# Nanobody recognition of a bacterial acylphosphatase

The site on this gammaproteobacterial acylphosphatase poses a mixed chemical problem. A loop presents an aromatic ring, a helix sets nonpolar side chains among positive charges, and another loop offers backbone groups for hydrogen bonding. A binder has to cover the oily surfaces without leaving the neighbouring polar groups short of partners.

Target sequence: MIKHYRVTGRVQGVFFRGSTQVVARKLGLAGWVRNCEDGSVEALASGEQAALQNFERWLANGPEMAKVSDVNVQLLVPSDADFARLVEKLSRDFDIL

Starting nanobody: QVQLVEYGGGSVQAGGYLRLSCVASGSISSFDLMGWYRQAPGKERELVASILTDGTTDYADSVKGRFTISRDNAKNTVYLQMNSLKPEDTAVYYCAAISIDRGSKTYWGQGTQVTVSS

Computed backbone of the complex, before any changes:
């Protein structure tokens, strides 16, 4: 199962990407996280449904200094227009891009 | 109880270098993420660099290529090598550490002053 995330709020410059990587690795998720030019954080995560649900609960709060306003969650399927582009960087690990 | 102590701050001329260190001690034996923030007068605290236990690093754009973060996991110590210092690097530098298993709480040092003269 692959999900695509867009996290908005005060989420850059607060250890968000590094914390996300640690949490994802502890949950056994593959994927990536990056800072977007608009101030949001974008992530892709692949793994078991239960692990993804725990990941989403964590993303809703983030690290202590973060102030998350919204987490947009999309189940990513091969028929989505962006599928190939988003999974291009997908590895067996969880990377900061 | 967790305590972070910074070392290595001081005053230098532009183009100079400093090496900061931060030693963590107390009830937490390891941290998932360690790093450095800085705060200049009248400005918000900003992330400078971070490093995971496996050595994965991340840097603010303003310091890439000039600063290098490293850590010694056995000593719970993180280092910041600051080269080619500029007056805009003048700030209080704070060590920070996160243990995900402890509710993702950020632990902070007291800060060390870095002053770069033109």
């Amino acid at each position: 199962m692959i999900k695509h995330y867009r996290v908005t709020g005060r989420v850059q410059g607060v250890f968000f990407r590094g914390s996300t990587q640690v949490v994802a690795r502890k949950l056994g998720l593959a994927g990536w996280v990056r800072n977007c030019e608009d101030g949001s954080v974008e992530a892709l995560a692949s793994g078991e449904q239960a692990a993804l649900q725990n990941f989403e609960r964590w993303l809703a709060n983030g690290p202590e200094m973060a102030k998350v306003s919204d987490v947009n969650v999309q189940l990513l399927v091969p028929s989505d227009a962006d599928f190939a582009r988003l999974v291009e960087k997908l590895s067996r690990d969880f990377d900061i891009l | 109880q967790v305590q972070l102590v910074e070392y290595g701050g001081g005053s230098v001329q532009a183009g100079g270098y400093l090496r900061l260190s931060c030693v963590a001690s107390g009830s937490i034996s390891s941290f998932d993420l360690m790093g450095w923030y800085r705060q200049a007068p009248g400005k918000e605290r900003e992330l400078v660099a971070s490093i995971l236990t496996d050595g994965t690093t991340d840097y603010a754009d303003s310091v890439k290529g000039r600063f290098t973060i490293s850590r010694d996991n056995a000593k719970n110590t993180v280092y910041l090598q600051m080269n080619s210092l500029k007056p805009e690097d003048t700030a209080v530098y704070y060590c920070a550490a996160i243990s995900i298993d402890r509710g993702s709480k950020t632990y902070w040092g007291q800060g060390t002053q870095v002053t770069v003269s033109s």

Residues are numbered sequentially along each chain, not by an antibody convention. All complexes here are predicted, and all effects on binding are computed from them rather than measured.

In the starting model, the nanobody's Leu33, Tyr37, Leu47, Ser50, Ala96 and Ile98 surround the target's Phe15. Its CDR3 loop reaches both the helix and the loop around the target's Pro63. Each variant is compared with its parent, the best design up to that point.

## CDR3 and the target surface around Phe15

With A96Y, I98Y and S104A together in CDR3, interaction with the target is predicted to be strongly disfavoured. In the parent, Ala96 and Ile98 lie against the target's Phe15, while Ser104 hydrogen-bonds to its Trp58 and touches its Pro63. The variant has no reliable modelled arrangement. The added rings may crowd Phe15, and alanine cannot make the serine's side-chain bond, but these effects cannot be separated.

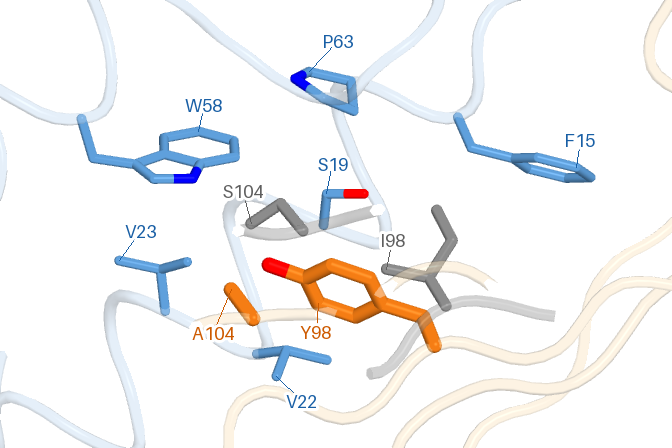
I98Y and S104A near target Phe15, Trp58 and Pro63, with old side chains in gray, new ones in orange and target residues in blue. Dashes in these pictures mark polar contacts in a single prediction; only those that persist from model to model count as bonds in the text.

Following I100W, the nanobody is expected to bind less tightly. Its Ile100 rests on Ser19, Val22 and Val23 of the target helix, and with tryptophan the complex becomes uncertain. A broad, rigid indole may fit this surface less well than a compact aliphatic group.

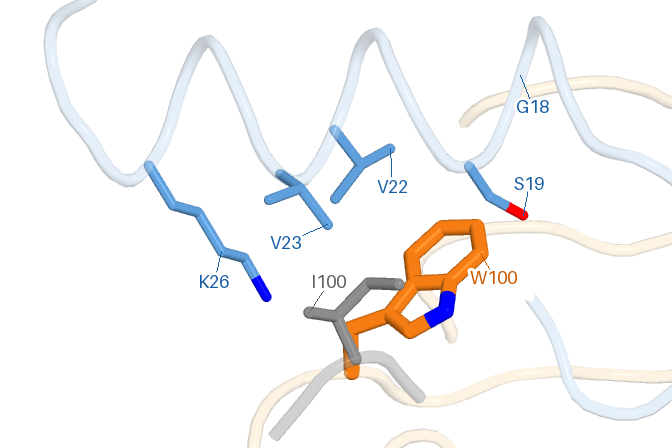
I100W beside target Ser19, Val22, Val23 and Lys26.

If T106L is made in CDR3, predicted binding drops sharply. Thr106 hydrogen-bonds through its backbone to the target's Glu64, and the variant cannot be placed with confidence. Leucine keeps the same backbone groups, so the cause may be shape: threonine branches at its beta carbon, which favours an extended chain, whereas leucine branches farther out.

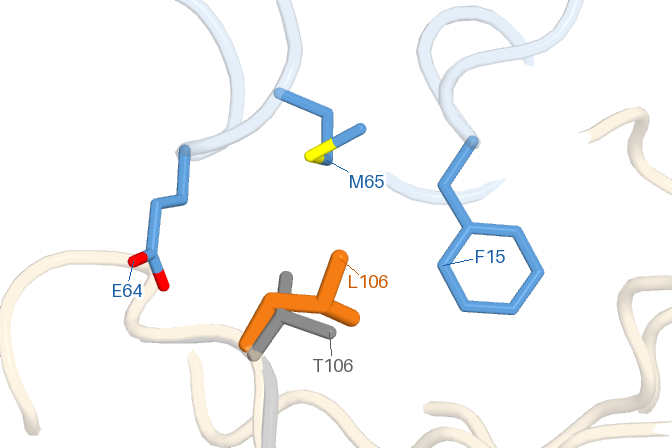
T106L with target Phe15, Glu64 and Met65.

## The CDR2 edge and the loop around Pro63

Under D54Q, the modelled interaction is disfavoured. Asp54 in CDR2 forms a salt bridge with the target's Arg25. Glutamine is both neutral and longer, and without a dependable structure it is unclear which difference matters. The starting design remains the parent.

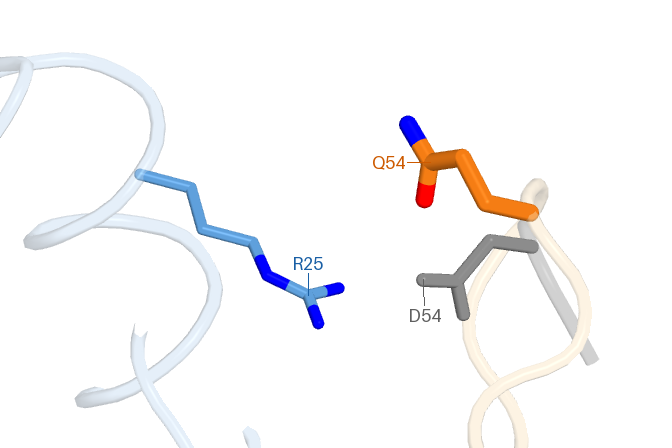
D54Q near target Arg25.

Following S50Q and S104R, the nanobody is predicted to bind more tightly. Gln50 in CDR2 touches the target's Phe15, as serine did. Arg104 gives up the serine's bond to target Trp58, but hydrogen-bonds to the backbone of Asn61, Gly62 and Pro63, lies along that stretch, and pairs backbone to backbone with Glu64. A guanidinium group is well suited to donating bonds to several carbonyls. This is a plausible source of the gain, although Gln50 may share the credit, and both are carried forward.

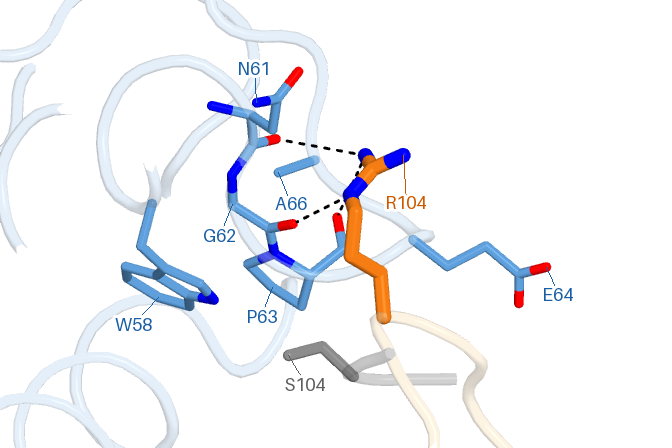
S104R beside target Trp58 and the stretch from Asn61 to Glu64.

If D54E and I98Y are added, computed binding goes down. The parent's Asp54 pairs with target Arg25 and its Ile98 meets target Phe15, while the variant gives no trustworthy complex. Glutamate preserves the charge, so its extra length, the bulk of tyrosine, or both may be responsible.

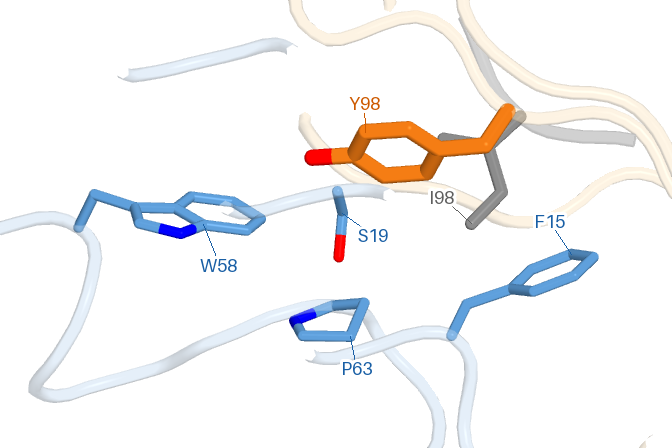
I98Y among target Phe15, Ser19, Trp58 and Pro63.

## CDR1, CDR2 and the face of the helix

With L33I, D54S and T106I combined, interaction is predicted to be favoured, and this variant becomes the parent. Ile33 in CDR1 keeps leucine's contacts with target Phe15 and Gly18 and also reaches Ser19. Ile106 retains the backbone bond to Glu64 and the Phe15 contact that threonine has in the parent, and adds Met65. Unlike leucine, it offers more nonpolar surface while preserving beta branching.

Ser54 has no lasting target contact, so the Arg25 salt bridge is dispensable in this setting. The nanobody's Tyr37 also stops packing against target Gly13, and its Leu52 leaves Gln21 and Val22. Closer packing around Phe15 may outweigh these losses, but no single substitution can be credited from this variant.

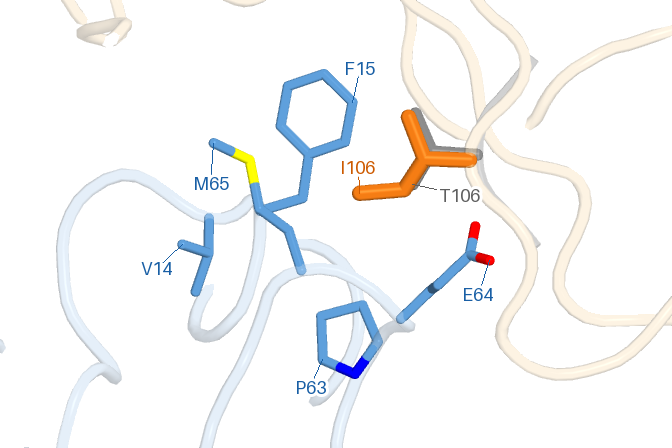
T106I beside target Phe15, Glu64 and Met65.

Following T56I in CDR2, the nanobody is expected to bind more tightly, and the substitution is kept. Thr56 makes no persistent contact with the target, and Ile56 only grazes its Gln21. So faint a contact does little to explain the gain.

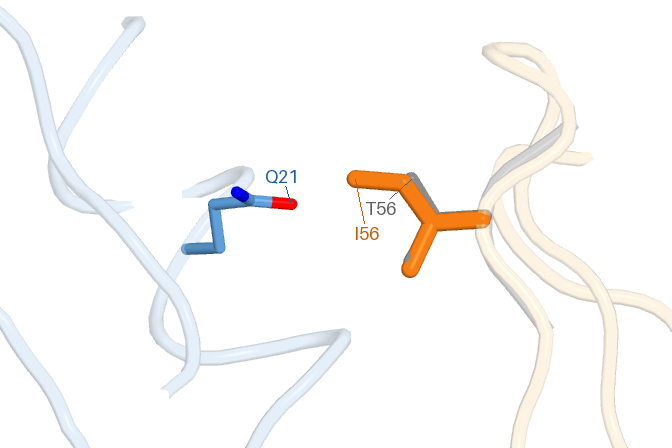
T56I near target Gln21.

If I33L restores the original CDR1 residue, predicted binding falls steeply. Leu33 still meets target Phe15 and Gly18 but loses Ser19. The change spreads: the nanobody's Tyr37, Leu52 and Ile98 lose their packing on Met65, Gly18 and Pro63, respectively. In exchange, its Asp32 forms a salt bridge with Lys26, Tyr37 bonds to the Phe15 backbone and Leu52 touches Val22. Because the two residues are isomers, the result suggests that the position of a branch influences how the whole nanobody sits. Ile33 stays.

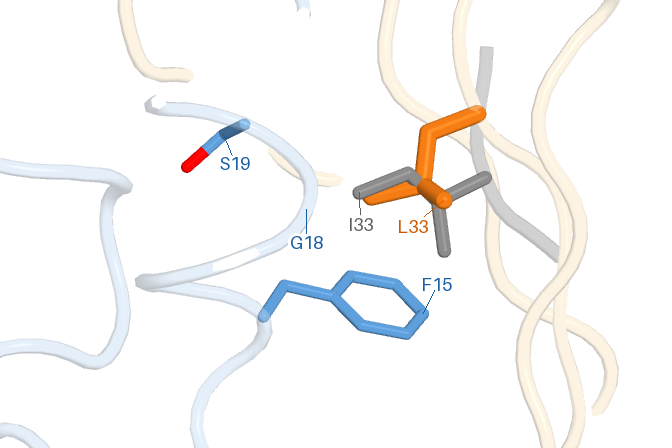
I33L against target Phe15, Gly18 and Ser19.

## Polar contacts on either side of Phe15

Under I33L, Q50S and R104A together, the computed interaction is strongly disfavoured. The parent's Ile33 and Gln50 both touch target Phe15, and its Arg104 bonds to the backbone of Asn61 and Gly62. No convincing complex emerges for the variant. Alanine cannot replace those bonds, but I33L is costly on its own, so the other substitutions cannot be assessed here.

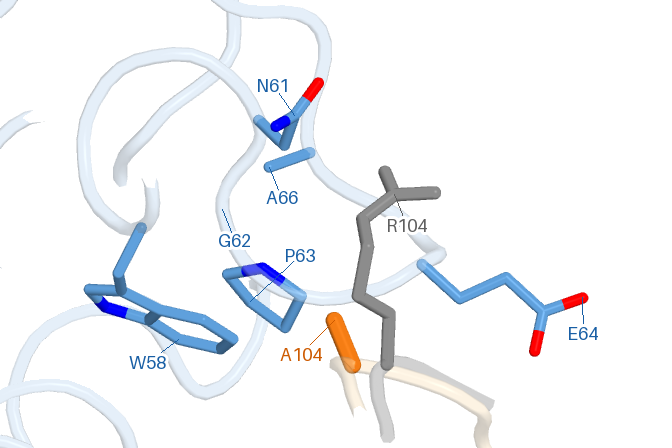
R104A beside target Trp58 and residues Asn61 to Glu64.

Following L52Y, D58G and D101Y, the nanobody is predicted to bind far less tightly. In the parent, Leu52 lies over target Gly18, while Asp58 and Asp101 form salt bridges with Arg17 and Lys26. The variant's placement is uncertain. It removes acidic partners from both ends of the helical patch and puts a ring where a glycine allows close approach, any of which could contribute.

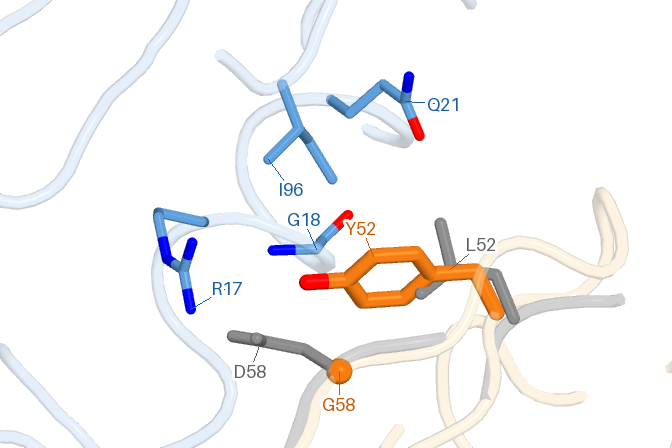
L52Y and D58G laid onto the parent's pose, near target Arg17, Gly18, Gln21 and Ile96.

If R104N is made alone, modelled binding decreases greatly, and no reliable arrangement remains. Asparagine can donate hydrogen bonds, but it is neutral and much shorter than arginine. It probably cannot both reach the backbone of target Asn61 and Gly62 and lie along Pro63 and Glu64.

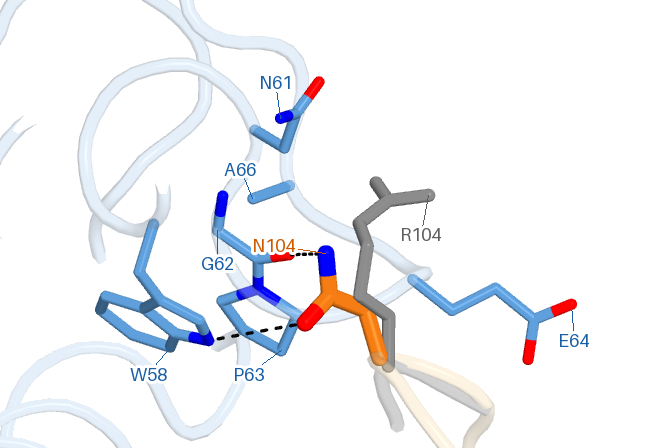
R104N near target Asn61, Gly62, Pro63 and Glu64.

With R104K, interaction is also predicted to be strongly disfavoured, and the complex is again uncertain. Lysine keeps the positive charge and most of the reach, so these alone appear insufficient. The likely advantage of arginine is its flat guanidinium, which spreads hydrogen-bond donors across the backbone of target Asn61 and Gly62 in a way that a single ammonium group cannot.

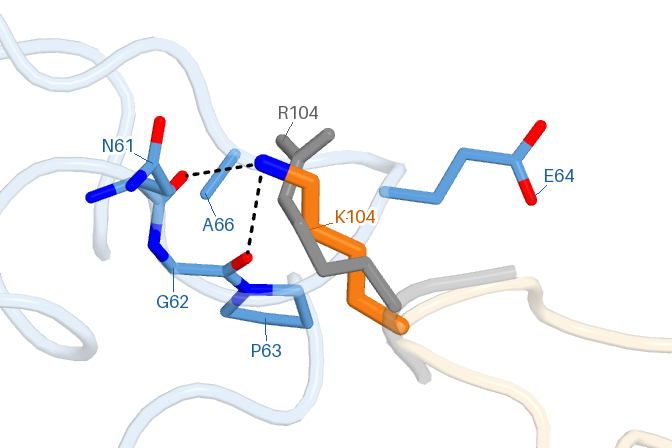
R104K alongside target Asn61 to Glu64 and Ala66.

Following Q50D, the nanobody is expected to bind more tightly, and this variant becomes the parent. Asp50 touches target Phe15 just as glutamine does, and elsewhere the nanobody's Ile100 gains contact with Lys26. An acid might suit the nearby positively charged helix, but Asp50 forms no salt bridge with it, and the contacts leave the gain largely unexplained.

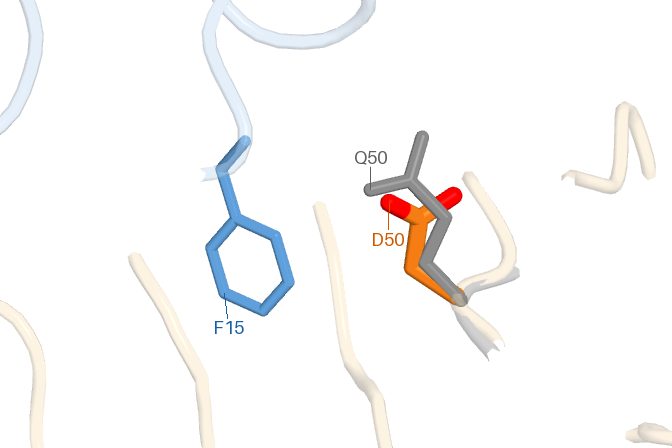
Q50D next to target Phe15.

If D50S, I56D and R104S are made together, predicted binding goes down markedly. Ser50 still touches target Phe15. Asp56 trades isoleucine's faint contacts with target Gln21 and Ile96 for a hydrogen bond to Gln21 and a salt bridge with Arg25. Ser104 bonds to target Trp58 and keeps the Pro63 contact and backbone pairing with Glu64, but loses the bonds to Asn61 and Gly62.

Elsewhere, the nanobody's Asp32, Ile33 and Leu47 gain contacts with Lys26, Val22 and Phe15, while its Ile98 and Ile100 lose Pro63 and Lys26. The new salt bridges do not compensate. Loss of arginine is a reasonable suspect, though all three substitutions may contribute.

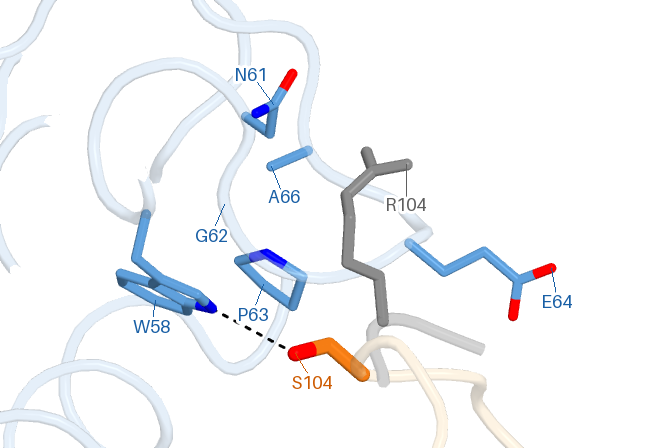
R104S with target Trp58, Asn61, Gly62, Pro63 and Glu64.

Under D50E, L52F and I100S, the modelled interaction is strongly disfavoured, with no dependable structure. The parent's Asp50 and Leu52 sit against target Phe15 and Gly18, and both replacements are larger. Serine, meanwhile, is too small and polar to be expected to cover Ser19, Val22, Val23 and Lys26 as Ile100 does. Crowding and lost packing are both possible causes.

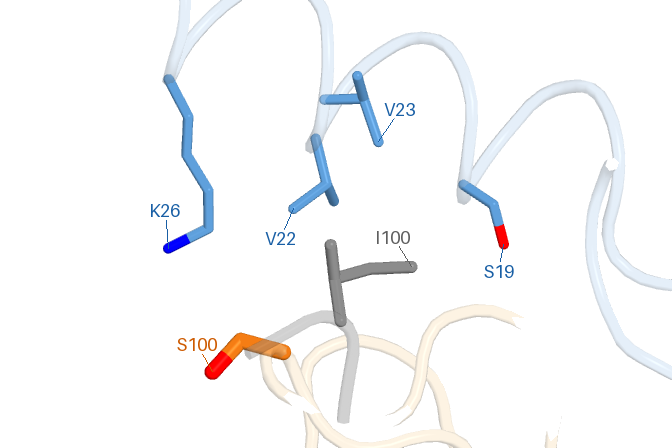
I100S laid onto the parent's pose, beside target Ser19, Val22, Val23 and Lys26.

## The interface as a whole

The best design carries L33I, S50D, D54S, T56I, S104R and T106I. Its interface is modelled with confidence, and it is predicted to bind far better than the starting nanobody.

Final sequence: QVQLVEYGGGSVQAGGYLRLSCVASGSISSFDIMGWYRQAPGKERELVADILTSGITDYADSVKGRFTISRDNAKNTVYLQMNSLKPEDTAVYYCAAISIDRGRKIYWGQGTQVTVSS

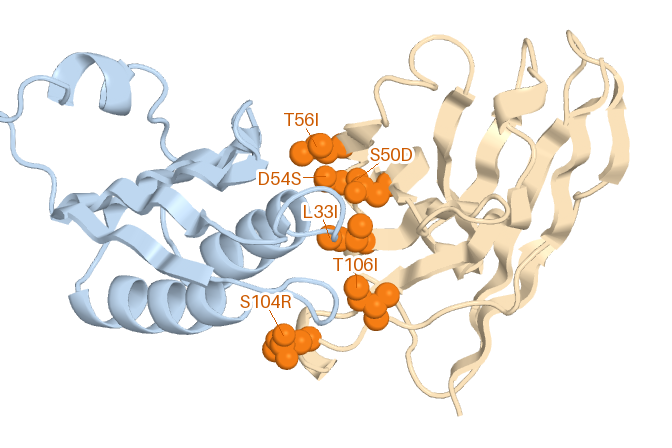
The final complex, with the target in pale blue, the nanobody in pale orange and side chains that differ from the start as orange spheres.

The predictions favour a close, largely nonpolar fit around the target's Phe15, supplied by the nanobody's Ile33, Tyr37, Ala96, Ile98 and Ile106, with Trp108 on the adjoining Met65. They favour beta-branched side chains over leucine at nanobody position 33 and, less conclusively, at 106. Position 104 calls specifically for arginine to engage the backbone of target Asn61 and Gly62. Aspartate at 50 and isoleucine at 56 are also preferred, for less evident reasons.

Along the helix, the favoured design keeps aliphatic residues at nanobody positions 52 and 100, flanked by Asp58 and Asp101 opposite target Arg17 and Lys26, although those acids are never tested singly. A salt bridge to Arg25 appears optional. The predictions discourage replacing Arg104, even with lysine, and introducing aromatic bulk at 100. Rings at 52, 96, 98 and 101 also warrant caution, though they appear only in combination with other substitutions.